# Two helices on a MazG surface: which mutations help?

The surface to cover is mostly helical: a greasy strip, with charged and polar residues around it. It belongs to the MazG nucleotide pyrophosphohydrolase from Mahella, and the sequence shown may be one domain of that protein. The binder is a 71-residue minibinder. Every structure and every binding outcome here is computed, not measured in a laboratory.

Target sequence: MHLNWNAMRDEVNDLLDTKGFKESLNNKWQLAALLHTEVVELQLADNTDEEELELADLFIRALNLVIANDMDLSQCDFSDTSWMTLLKQNRDFRAVDCLNYAIVQYTEAIKKHKGLTEENHSIIMILQALIQYADILGLDINHIFRRKMDINWGRPYRYGTGMEEPAYS

Starting binder sequence: MSEEQKENKKKLKKASKDLQDFIFSAVKEGKITEEVIEKVSALLSELLTIIKNGGDKDDIEKLIKKIKKLQ

Co-folded model of the target and the binder:
């Protein structure tokens, strides 16, 4: 599976700007909590179509963290996934348990002010866990991302909430 | 899926929605603190555990009560 992470990040950033959600990037706690709720929605999906869309939403929300931290994903190492193998072997973690673990690592990094290096490491862990989840489901990340982004681009400003565009960024 | 299982899943979906609504409301009102988010994260992890284990009605009801206390 070939992924152009920076192109995906940039398209999500353009979406947030166009649809009036850029200020949401100002609160990392909100970003983490909303990402966490999407994991619950993924687990409660009623069918495979809903599951695919929820997984795509998780990728999009994880890319919000990437954008908030101004990460250049071409400079990031995705190759070491041994942390998931060890958790699966030693603690009987499923793919969703690895994803939840990574999200908790991100919130711990913020809570304890561990700095951007630790934050960015946990964001890479979240992306790695999402890639594994997609692989287990036999899903093409490029396809589900394209599908969900096309839906989001078709939605109105602020997805129809009626909120006005701020006078400033 | 049994009628009880369908009802429990419906309650879990509502619990998830209530947490999302709480997060959005707290953000709009400027009430997001580290303590609030820690409580929300703990409740979301508990919700995932209940889903994983097929938690019984009593666990779901206790979770719903905890969510109401946030509000």
């Amino acid at each position: 599976m070939h992924l152009n992470w920076n192109a995906m990040r940039d398209e999500v950033n353009d979406l947030l700007d166009t649809k009036g959600f850029k200020e949401s990037l100002n609160n990392k706690w909100q970003l983490a909590a909303l990402l966490h709720t999407e994991v619950v929605e993924l687990q409660l999906a009623d069918n495979t179509d809903e599951e695919e869309l929820e997984l795509a939403d998780l990728f999009i929300r994880a890319l919000n963290l990437v954008i908030a931290n101004d990460m250049d994903l071409s400079q990031c190492d995705f190759s070491d996934t041994s942390w998931m193998t060890l958790l699966k072997q030693n603690r009987d973690f499923r793919a969703v348990d690895c994803l939840n673990y990574a999200i908790v690592q991100y919130t711990e990094a913020i809570k304890k002010h561990k700095g951007l290096t630790e934050e960015n490491h946990s964001i890479i862990m979240i992306l790695q866990a999402l890639i594994q989840y997609a692989d287990i489901l036999g899903l093409d990340i490029n396809h589900i991302f394209r599908r969900k982004m096309d839906i989001n681009w078709g939605r109105p400003y602020r997805y129809g909430t009626g909120m006005e565009e701020p006078a400033y960024s | 899926m049994s009628e009880e299982q369908k009802e429990n899943k419906k309650k879990l979906k509502k619990a998830s929605k209530d947490l999302q609504d709480f997060i959005f409301s707290a953000v709009k009102e400027g009430k997001i603190t580290e303590e609030v988010i820690e409580k929300v994260s703990a409740l979301l992890s508990e919700l995932l555990t209940i889903i994983k284990n097929g938690g019984d009605k009593d666990d779901i009801e206790k979770l719903i009560k905890k969510i109401k206390k946030l509000q």

In the starting model, helix 1 of the binder runs past the target's Leu44 and Asp46, then Glu41, then Leu34 and Gln30. Helix 2 comes back along Trp29, His36, Val40 and Asn100 towards Asp97. Each trial changes the best design so far, and a change is kept only if the predicted binding improves.

## Trial 1: Q20E and F24R

Q: Suppose Q20E and F24R were introduced into the binder. Both sites are in helix 1, where Gln20 only grazes the target's Thr37 and Phe24 rests on its Leu34. What would happen to binding?

A: It would likely improve, by a large margin, so both mutations are carried forward. The binder shifts on the surface. Glu20 now packs against the target's Thr37 and Glu41, and Arg24 against Thr37. Each new charge lies near a like charge, Glu41 or Arg61, so the contacts alone don't explain the gain.

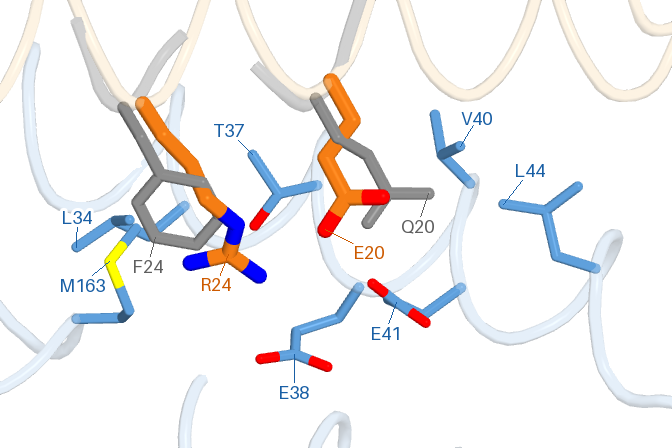
Close-up of Q20E and F24R with target residues including Leu34, Thr37, Glu41 and Leu44; the old side chains are gray, the new ones orange and the target's residues blue, with the old binder laid onto the new pose. Here and below, any dashes link polar atoms that lie close in one sampled model; the description keeps to bonds found in a majority of the models.

## Trial 2: E20M, I32V and V40A

Q: Is the E20M, I32V, V40A variant a stronger binder? In the best design so far, Glu20 touches the target's Thr37 and Glu41, Ile32 in the loop between the helices covers Trp29, Gln30 and Ala33, and the binder's Val40 in helix 2 meets His36.

A: No, it's predicted to be a weaker binder. Met20 keeps its neighbors and adds the target's Val40, but Val32 loses Ala33 and Ala40 has no steady contact. A likely reason is that the two smaller side chains bury less nonpolar surface.

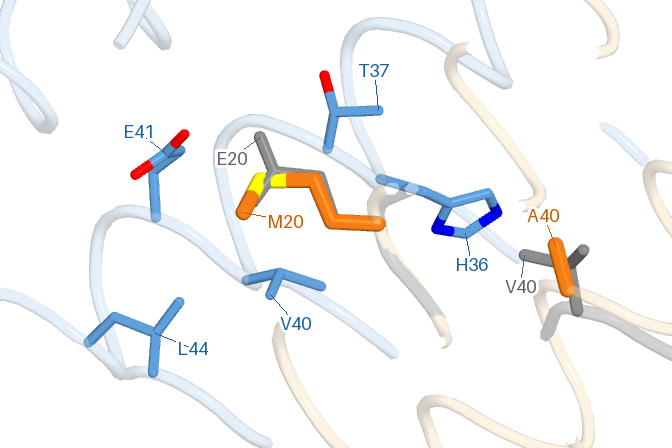
Close-up of E20M and V40A with the target's His36, Thr37, Val40, Glu41 and Leu44.

## Trial 3: R24D and V40Q

Q: Do R24D and V40Q reduce the binder's predicted affinity for the target? Arg24 packs on the target's Thr37 and lies near Arg61, while the binder's Val40 packs on His36.

A: Yes, they reduce it, and by a lot. Asp24 reaches nothing steadily, and Gln40 moves to the target's Ala33. The binder shifts: Lys9 regains Leu44, Ala45 and Asp46, but Ser16 and Glu20 lose their packing. Perhaps Asp24 is simply too short to replace Arg24's contact.

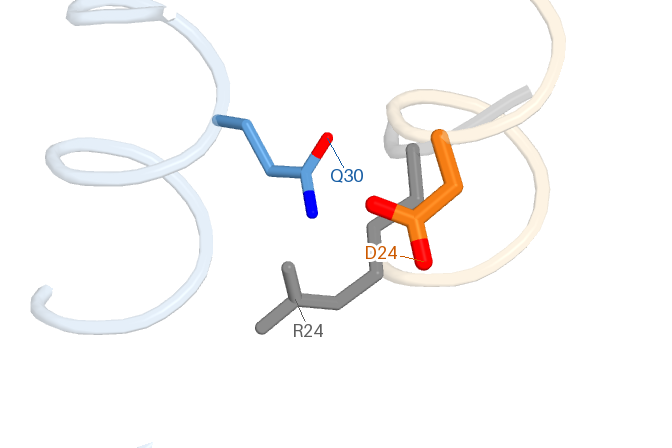
Close-up of R24D beside the target's Gln30, with the old binder laid onto the new pose.

## Trial 4: I37L, S45Q and K52R

Q: Suppose I37L, S45Q and K52R were introduced into helix 2. Ile37 packs on the target's Trp29, Ala33 and Thr107, Ser45 hydrogen-bonds to Asn100, and Lys52 bonds to the backbone of Asp92 while lying along Arg94. What would happen to binding?

A: It would probably weaken, and severely. Leu37 keeps all its neighbors, and Arg52 forms a salt bridge with Asp92, though still close to the like-charged Arg94. Gln45 hardly meets Asn100, and that lost hydrogen bond may be part of the cost. The trial can't separate the three mutations.

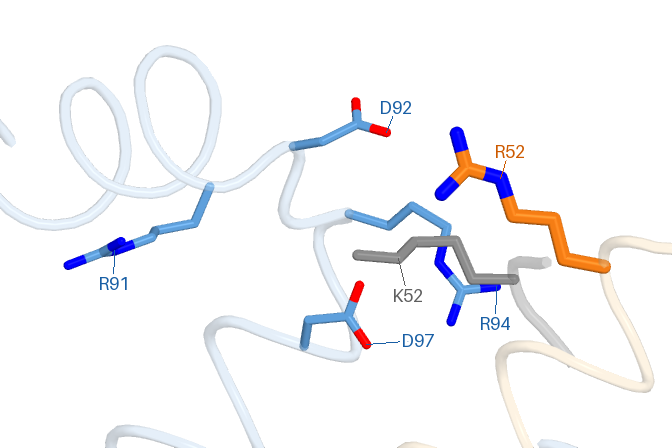
Close-up of K52R with the target's Arg91, Asp92, Arg94 and Asp97.

## Trial 5: R24E, I32A and L48A

Q: Is the R24E, I32A, L48A variant a stronger binder? Arg24 packs on the target's Thr37, Ile32 covers Trp29, Gln30 and Ala33, and Leu48 in helix 2 sits among Val39, Gln43, Val96 and Asn100.

A: No, the model expects a weaker one. Glu24 finds no steady partner, Ala32 only brushes Asn27, and Ala48 is left with a hydrogen bond from its own backbone to Gln43. The binder also shifts. The likely loss is nonpolar contact, since two bulky side chains become alanine.

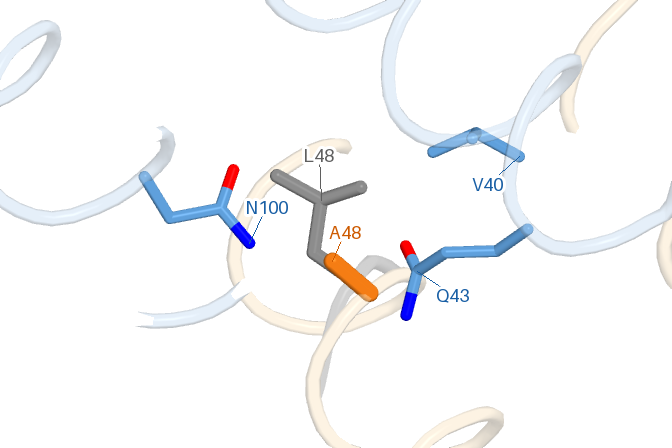
Close-up of L48A with the target's Val40, Gln43 and Asn100, with the old binder laid onto the new pose.

## Trial 6: S16N, I32L and K52R

Q: Do S16N, I32L and K52R reduce the binder's predicted affinity? Ser16 in helix 1 packs on the target's Leu44, Ile32 covers Trp29, Gln30 and Ala33, and Lys52 bonds to the backbone of Asp92 and packs on Arg94.

A: No, they raise it, and by a large step, so all three are carried forward. The binder shifts again. Asn16 hydrogen-bonds to Glu41 and to the backbone of Thr37, Leu32 keeps only Trp29, and Arg52 keeps Asp92 while adding a salt bridge with Asp97. Lys9 regains Leu44 and Ala45. The new polar bonds probably help, but no single mutation can claim the gain, and K52R also belongs to the poor set of Trial 4.

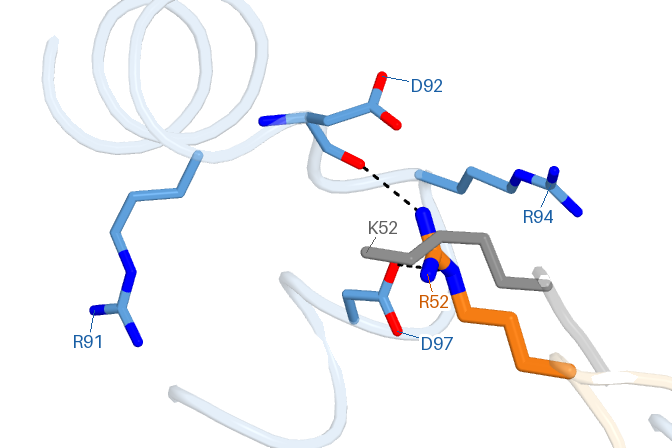
Close-up of K52R with the target's Arg91, Asp92, Arg94 and Asp97.

## Trial 7: L32M, E34F and E38Y

Q: Suppose L32M, E34F and E38Y were introduced into the best design so far. Leu32 packs on the target's Trp29. In helix 2, Glu34 just grazes Lys111 and Glu38 forms a salt bridge with it. What would happen to binding?

A: Probably little change at all, by prediction. Met32 stays on Trp29, Phe34 packs on Lys111, and Tyr38 hydrogen-bonds to Glu108 and Lys111. One plausible reading is that the new contacts make up for the lost salt bridge.

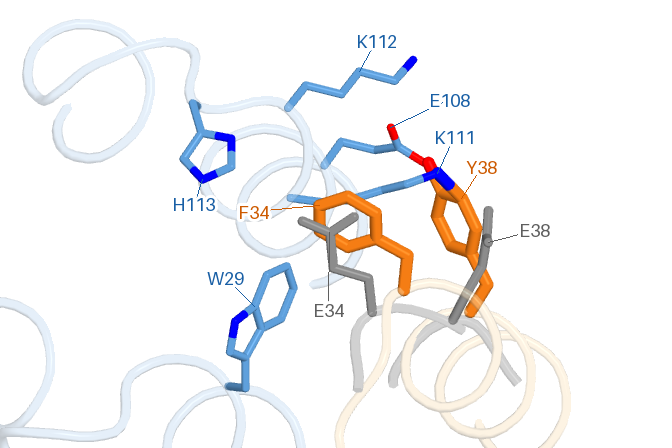
Close-up of E34F and E38Y with target residues including Trp29, Glu108 and Lys111.

## Trial 8: R24H, S41T and L44F

Q: Is the R24H, S41T, L44F variant a stronger binder? Since the last shift, Arg24 packs on the target's Leu34 and Ala167, forms a salt bridge with Glu165 and bonds to the backbone of Pro166. In helix 2, Ser41 scarcely meets the target, and the binder's Leu44 packs on His36 and Thr37.

A: No, it's expected to bind about as well. His24 gives up Glu165 but hydrogen-bonds to Gln30 and still packs on Leu34. Thr41 remains marginal, and Phe44 keeps both neighbors. The new hydrogen bond may offset part of what Arg24 loses.

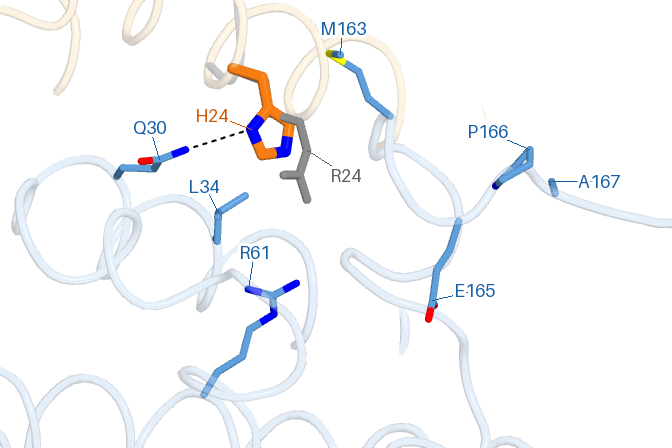
Close-up of R24H with target residues including Gln30, Leu34, Arg61 and Glu165.

## Trial 9: R24W and I37M

Q: Do R24W and I37M reduce the binder's predicted affinity? Arg24 has the same partners as before, Leu34, Glu165, Pro166 and Ala167, and Ile37 packs on the target's Trp29.

A: Yes, they reduce it. Trp24 packs on Gln30 and Leu34, and Met37 stays on Trp29. The uncharged Trp24 can't form a salt bridge with Glu165, and it shows no hydrogen bond in exchange, which may explain the loss.

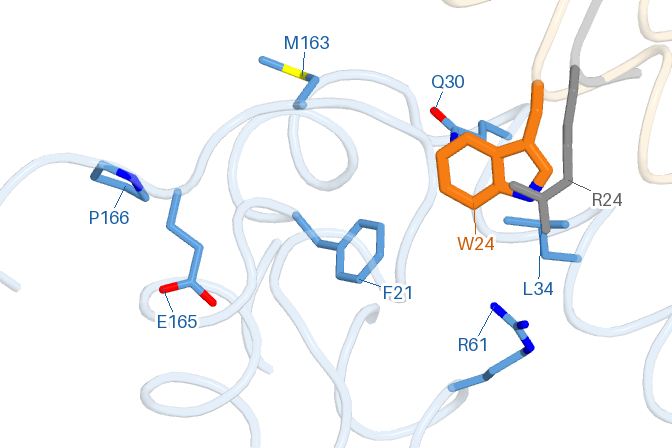
Close-up of R24W with target residues including Gln30, Leu34, Arg61 and Glu165.

## Trial 10: R24Y, I37V and R52E

Q: Suppose R24Y, I37V and R52E were introduced. Arg24 reaches Leu34 and Glu165, Ile37 packs on the target's Trp29, and Arg52 pairs with Asp97 and bonds to the backbone of Asp92. What would happen to binding?

A: It would probably weaken, by a wide margin. Tyr24 keeps only Leu34, and Val37 stays on Trp29. Glu52 forms a salt bridge with Arg94 but now sits near Asp97, so repulsion there is a likely cost. The three mutations can't be told apart.

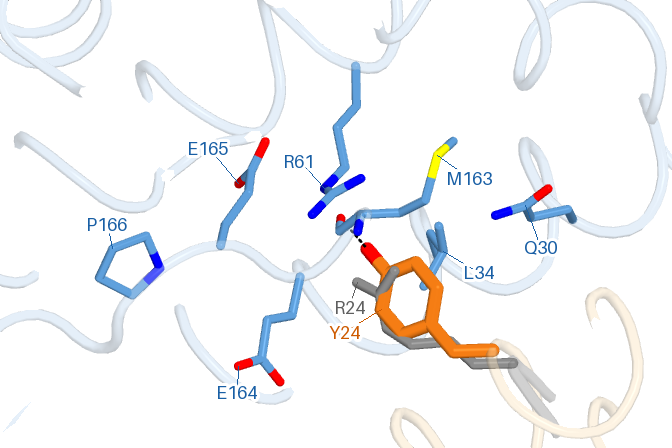
Close-up of R24Y with target residues including Gln30, Leu34, Arg61 and Glu165.

## Trial 11: L32A and L48A

Q: Is the L32A, L48A variant a stronger binder? Leu32 packs on the target's Trp29, and Leu48 on Val39, Val40 and Asn100.

A: No, a weaker one is predicted. Ala32 has no steady contact, and Ala48 offers only a backbone hydrogen bond to Gln43. As in Trial 5, lost nonpolar contact is the likely reason.

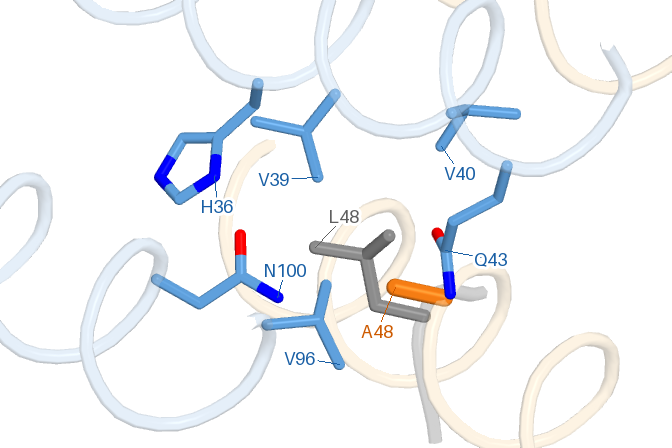
Close-up of L48A with target residues including Val39, Val40, Gln43 and Asn100.

## Trial 12: L44P and L48K

Q: Do L44P and L48K reduce the binder's predicted affinity? The binder's Leu44 packs on the target's His36 and Thr37, and Leu48 on Val39, Val40 and Asn100.

A: Yes, they reduce it greatly. Pro44 keeps only His36, while Lys48 actually gains hydrogen bonds to His36 and Asn100. Since proline disfavors the middle of a helix, L44P may well disturb helix 2, though L48K could share the blame.

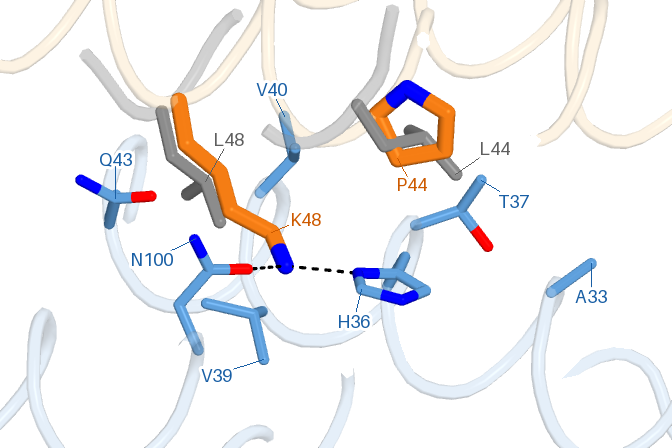
Close-up of L44P and L48K with target residues including His36, Thr37, Val40 and Asn100.

## Trial 13: V27A and L44Y

Q: Suppose V27A and L44Y were introduced. Val27, near the end of helix 1, packs on the target's Gln30, and the binder's Leu44 on His36 and Thr37. What would happen to binding?

A: Probably little change at all, in the model's view. Ala27 stays on Gln30. Tyr44 keeps its neighbors, adds the target's Val40 and hydrogen-bonds to Thr37. The site seems to have room for an aromatic ring.

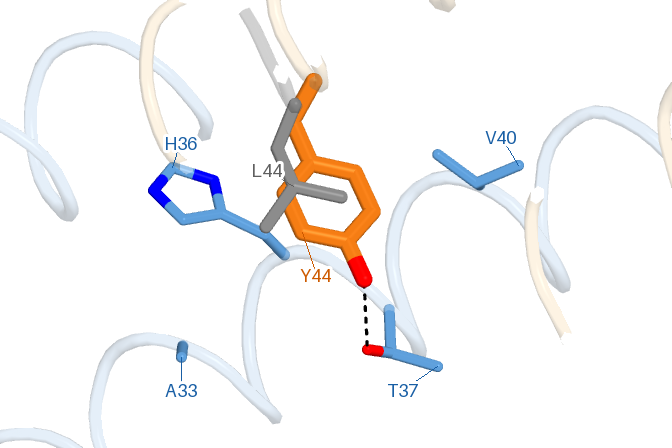
Close-up of L44Y with the target's Ala33, His36, Thr37 and Val40.

## Trial 14: V27Q and L48S

Q: Is the V27Q, L48S variant a stronger binder? Val27 packs on the target's Gln30, and Leu48 on Val39, Val40 and Asn100.

A: No, it's predicted to bind about as well. Gln27 adds a hydrogen bond to Asn27, and Ser48 hydrogen-bonds to Gln43 and Asn100. Those polar bonds may repay the nonpolar contact lost with Leu48, something alanine's side chain can't do.

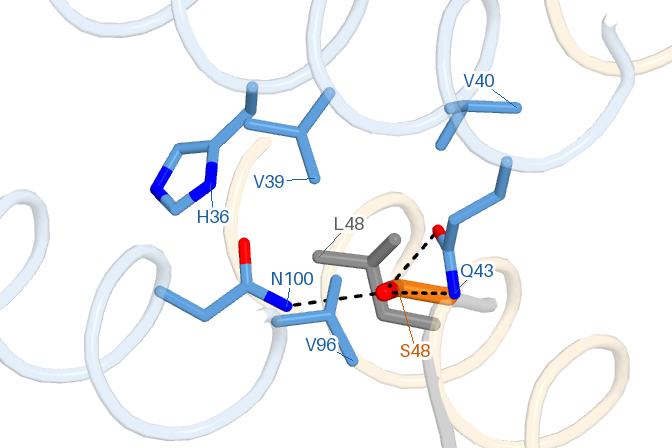
Close-up of L48S with target residues including Val39, Val40, Gln43 and Asn100.

## Trial 15: K13R and L47K

Q: Do K13R and L47K reduce the binder's predicted affinity? Lys13 in helix 1 packs on the target's Leu44 and pairs with Asp46, and Leu47 in helix 2 packs on Val40.

A: Yes, they reduce it, by a large amount. Arg13 keeps the salt bridge and bonds to the backbone of Leu44. Lys47 still lies on Val40, but a charge against a nonpolar residue is a poor match, which makes it the likelier culprit.

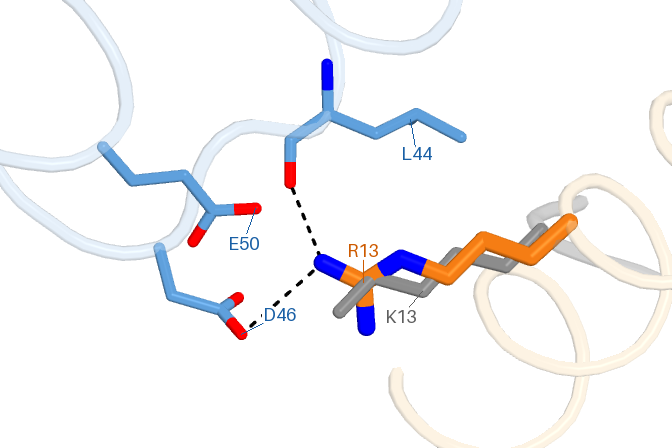
Close-up of K13R with the target's Leu44, Asp46 and Glu50.

## Trial 16: E34D and E38Q

Q: Suppose E34D and E38Q were introduced into helix 2. Glu34 grazes the target's Lys111, and Glu38 forms a salt bridge with it. What would happen to binding?

A: Probably little change at all, the prediction says, even though neither new residue holds a steady contact. The salt bridge with Lys111 seems to contribute little.

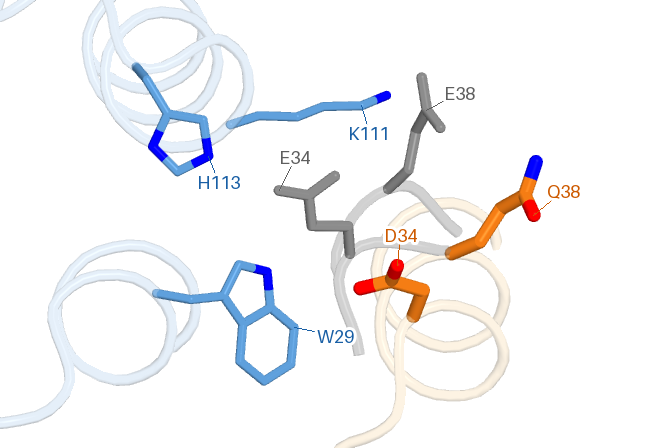
Close-up of E34D and E38Q with the target's Trp29, Lys111 and His113.

## Trial 17: L12F and E20D

Q: Is the L12F, E20D variant a stronger binder? Both sites are in helix 1: Leu12 packs on the target's Leu44, and Glu20 packs on Leu34 near Glu41.

A: No, it's predicted to be far weaker. Phe12 stays on Leu44, while the shorter Asp20 barely reaches Leu34 and Thr37. Elsewhere, Leu32 loses Trp29. The lost reach at position 20 may matter, but the bulkier Phe12 can't be ruled out.

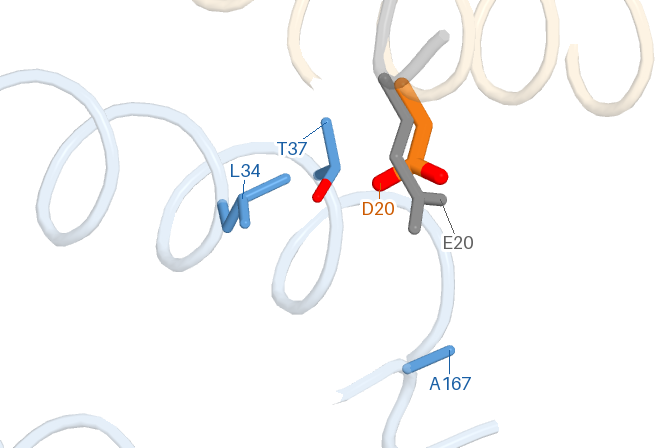
Close-up of E20D with the target's Leu34, Thr37 and Ala167.

## Trial 18: I23V and I37L

Q: Do I23V and I37L reduce the binder's predicted affinity? Ile23 in helix 1 packs on the target's Ala33 and Leu34, and Ile37 in helix 2 on Trp29.

A: Yes, they reduce it. Val23 trades Leu34 for Gln30, and Leu37 stays on Trp29. The smaller Val23 probably fills the site less well, though I37L may also contribute.

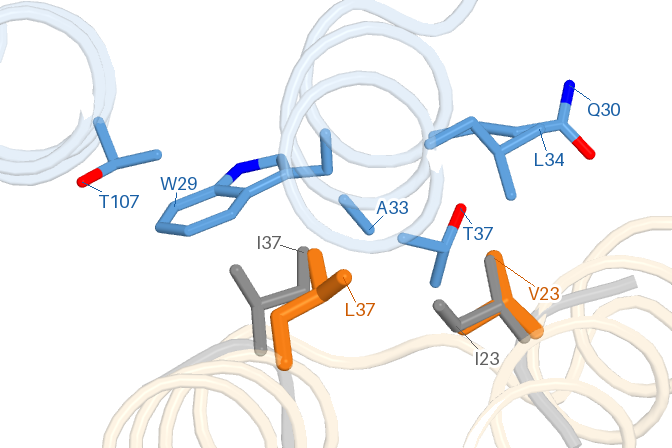
Close-up of I23V and I37L with target residues including Trp29, Ala33, Leu34 and Thr107.

## The best design and what this target wants

The design from Trial 6 remains the best overall, and it is predicted to bind far better than the start. It carries S16N, Q20E, F24R, I32L and K52R.

Final binder sequence: MSEEQKENKKKLKKANKDLEDFIRSAVKEGKLTEEVIEKVSALLSELLTIIRNGGDKDDIEKLIKKIKKLQ

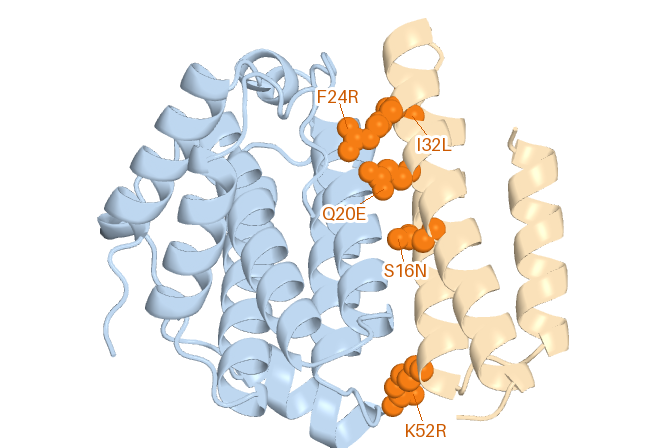
The whole final complex, with the target pale blue, the binder pale orange and the side chains that differ from the start shown as orange spheres.

What do the predictions favor? Along the greasy strip, they favor nonpolar side chains that fill space: Ile23 against the target's Ala33 and Leu34, Leu32 and Ile37 against Trp29, and Leu47 against Val40. Met32 is tolerated, but both sets with alanine at position 32 weaken. Every set that changes Ile37 also weakens, though always alongside other mutations. Position 44 accepts leucine or an aromatic ring, and proline is best avoided. Position 48 accepts leucine or serine, but not, it seems, alanine.

At the edges, the predictions favor polar groups with a partner. Asn16 meets Glu41 and Thr37, Arg24 meets Glu165, and Arg52 meets Asp97. Histidine is tolerated at 24, while the sets with acidic residues, tryptophan or tyrosine there all weaken. An acidic residue at 52 looks risky beside Asp97. Glu20 is worth keeping, although its contacts don't show why. Positions 27, 34 and 38 look forgiving, so they offer the most freedom. Most of these mutations came in groups, so each lesson is a lead to test one mutation at a time.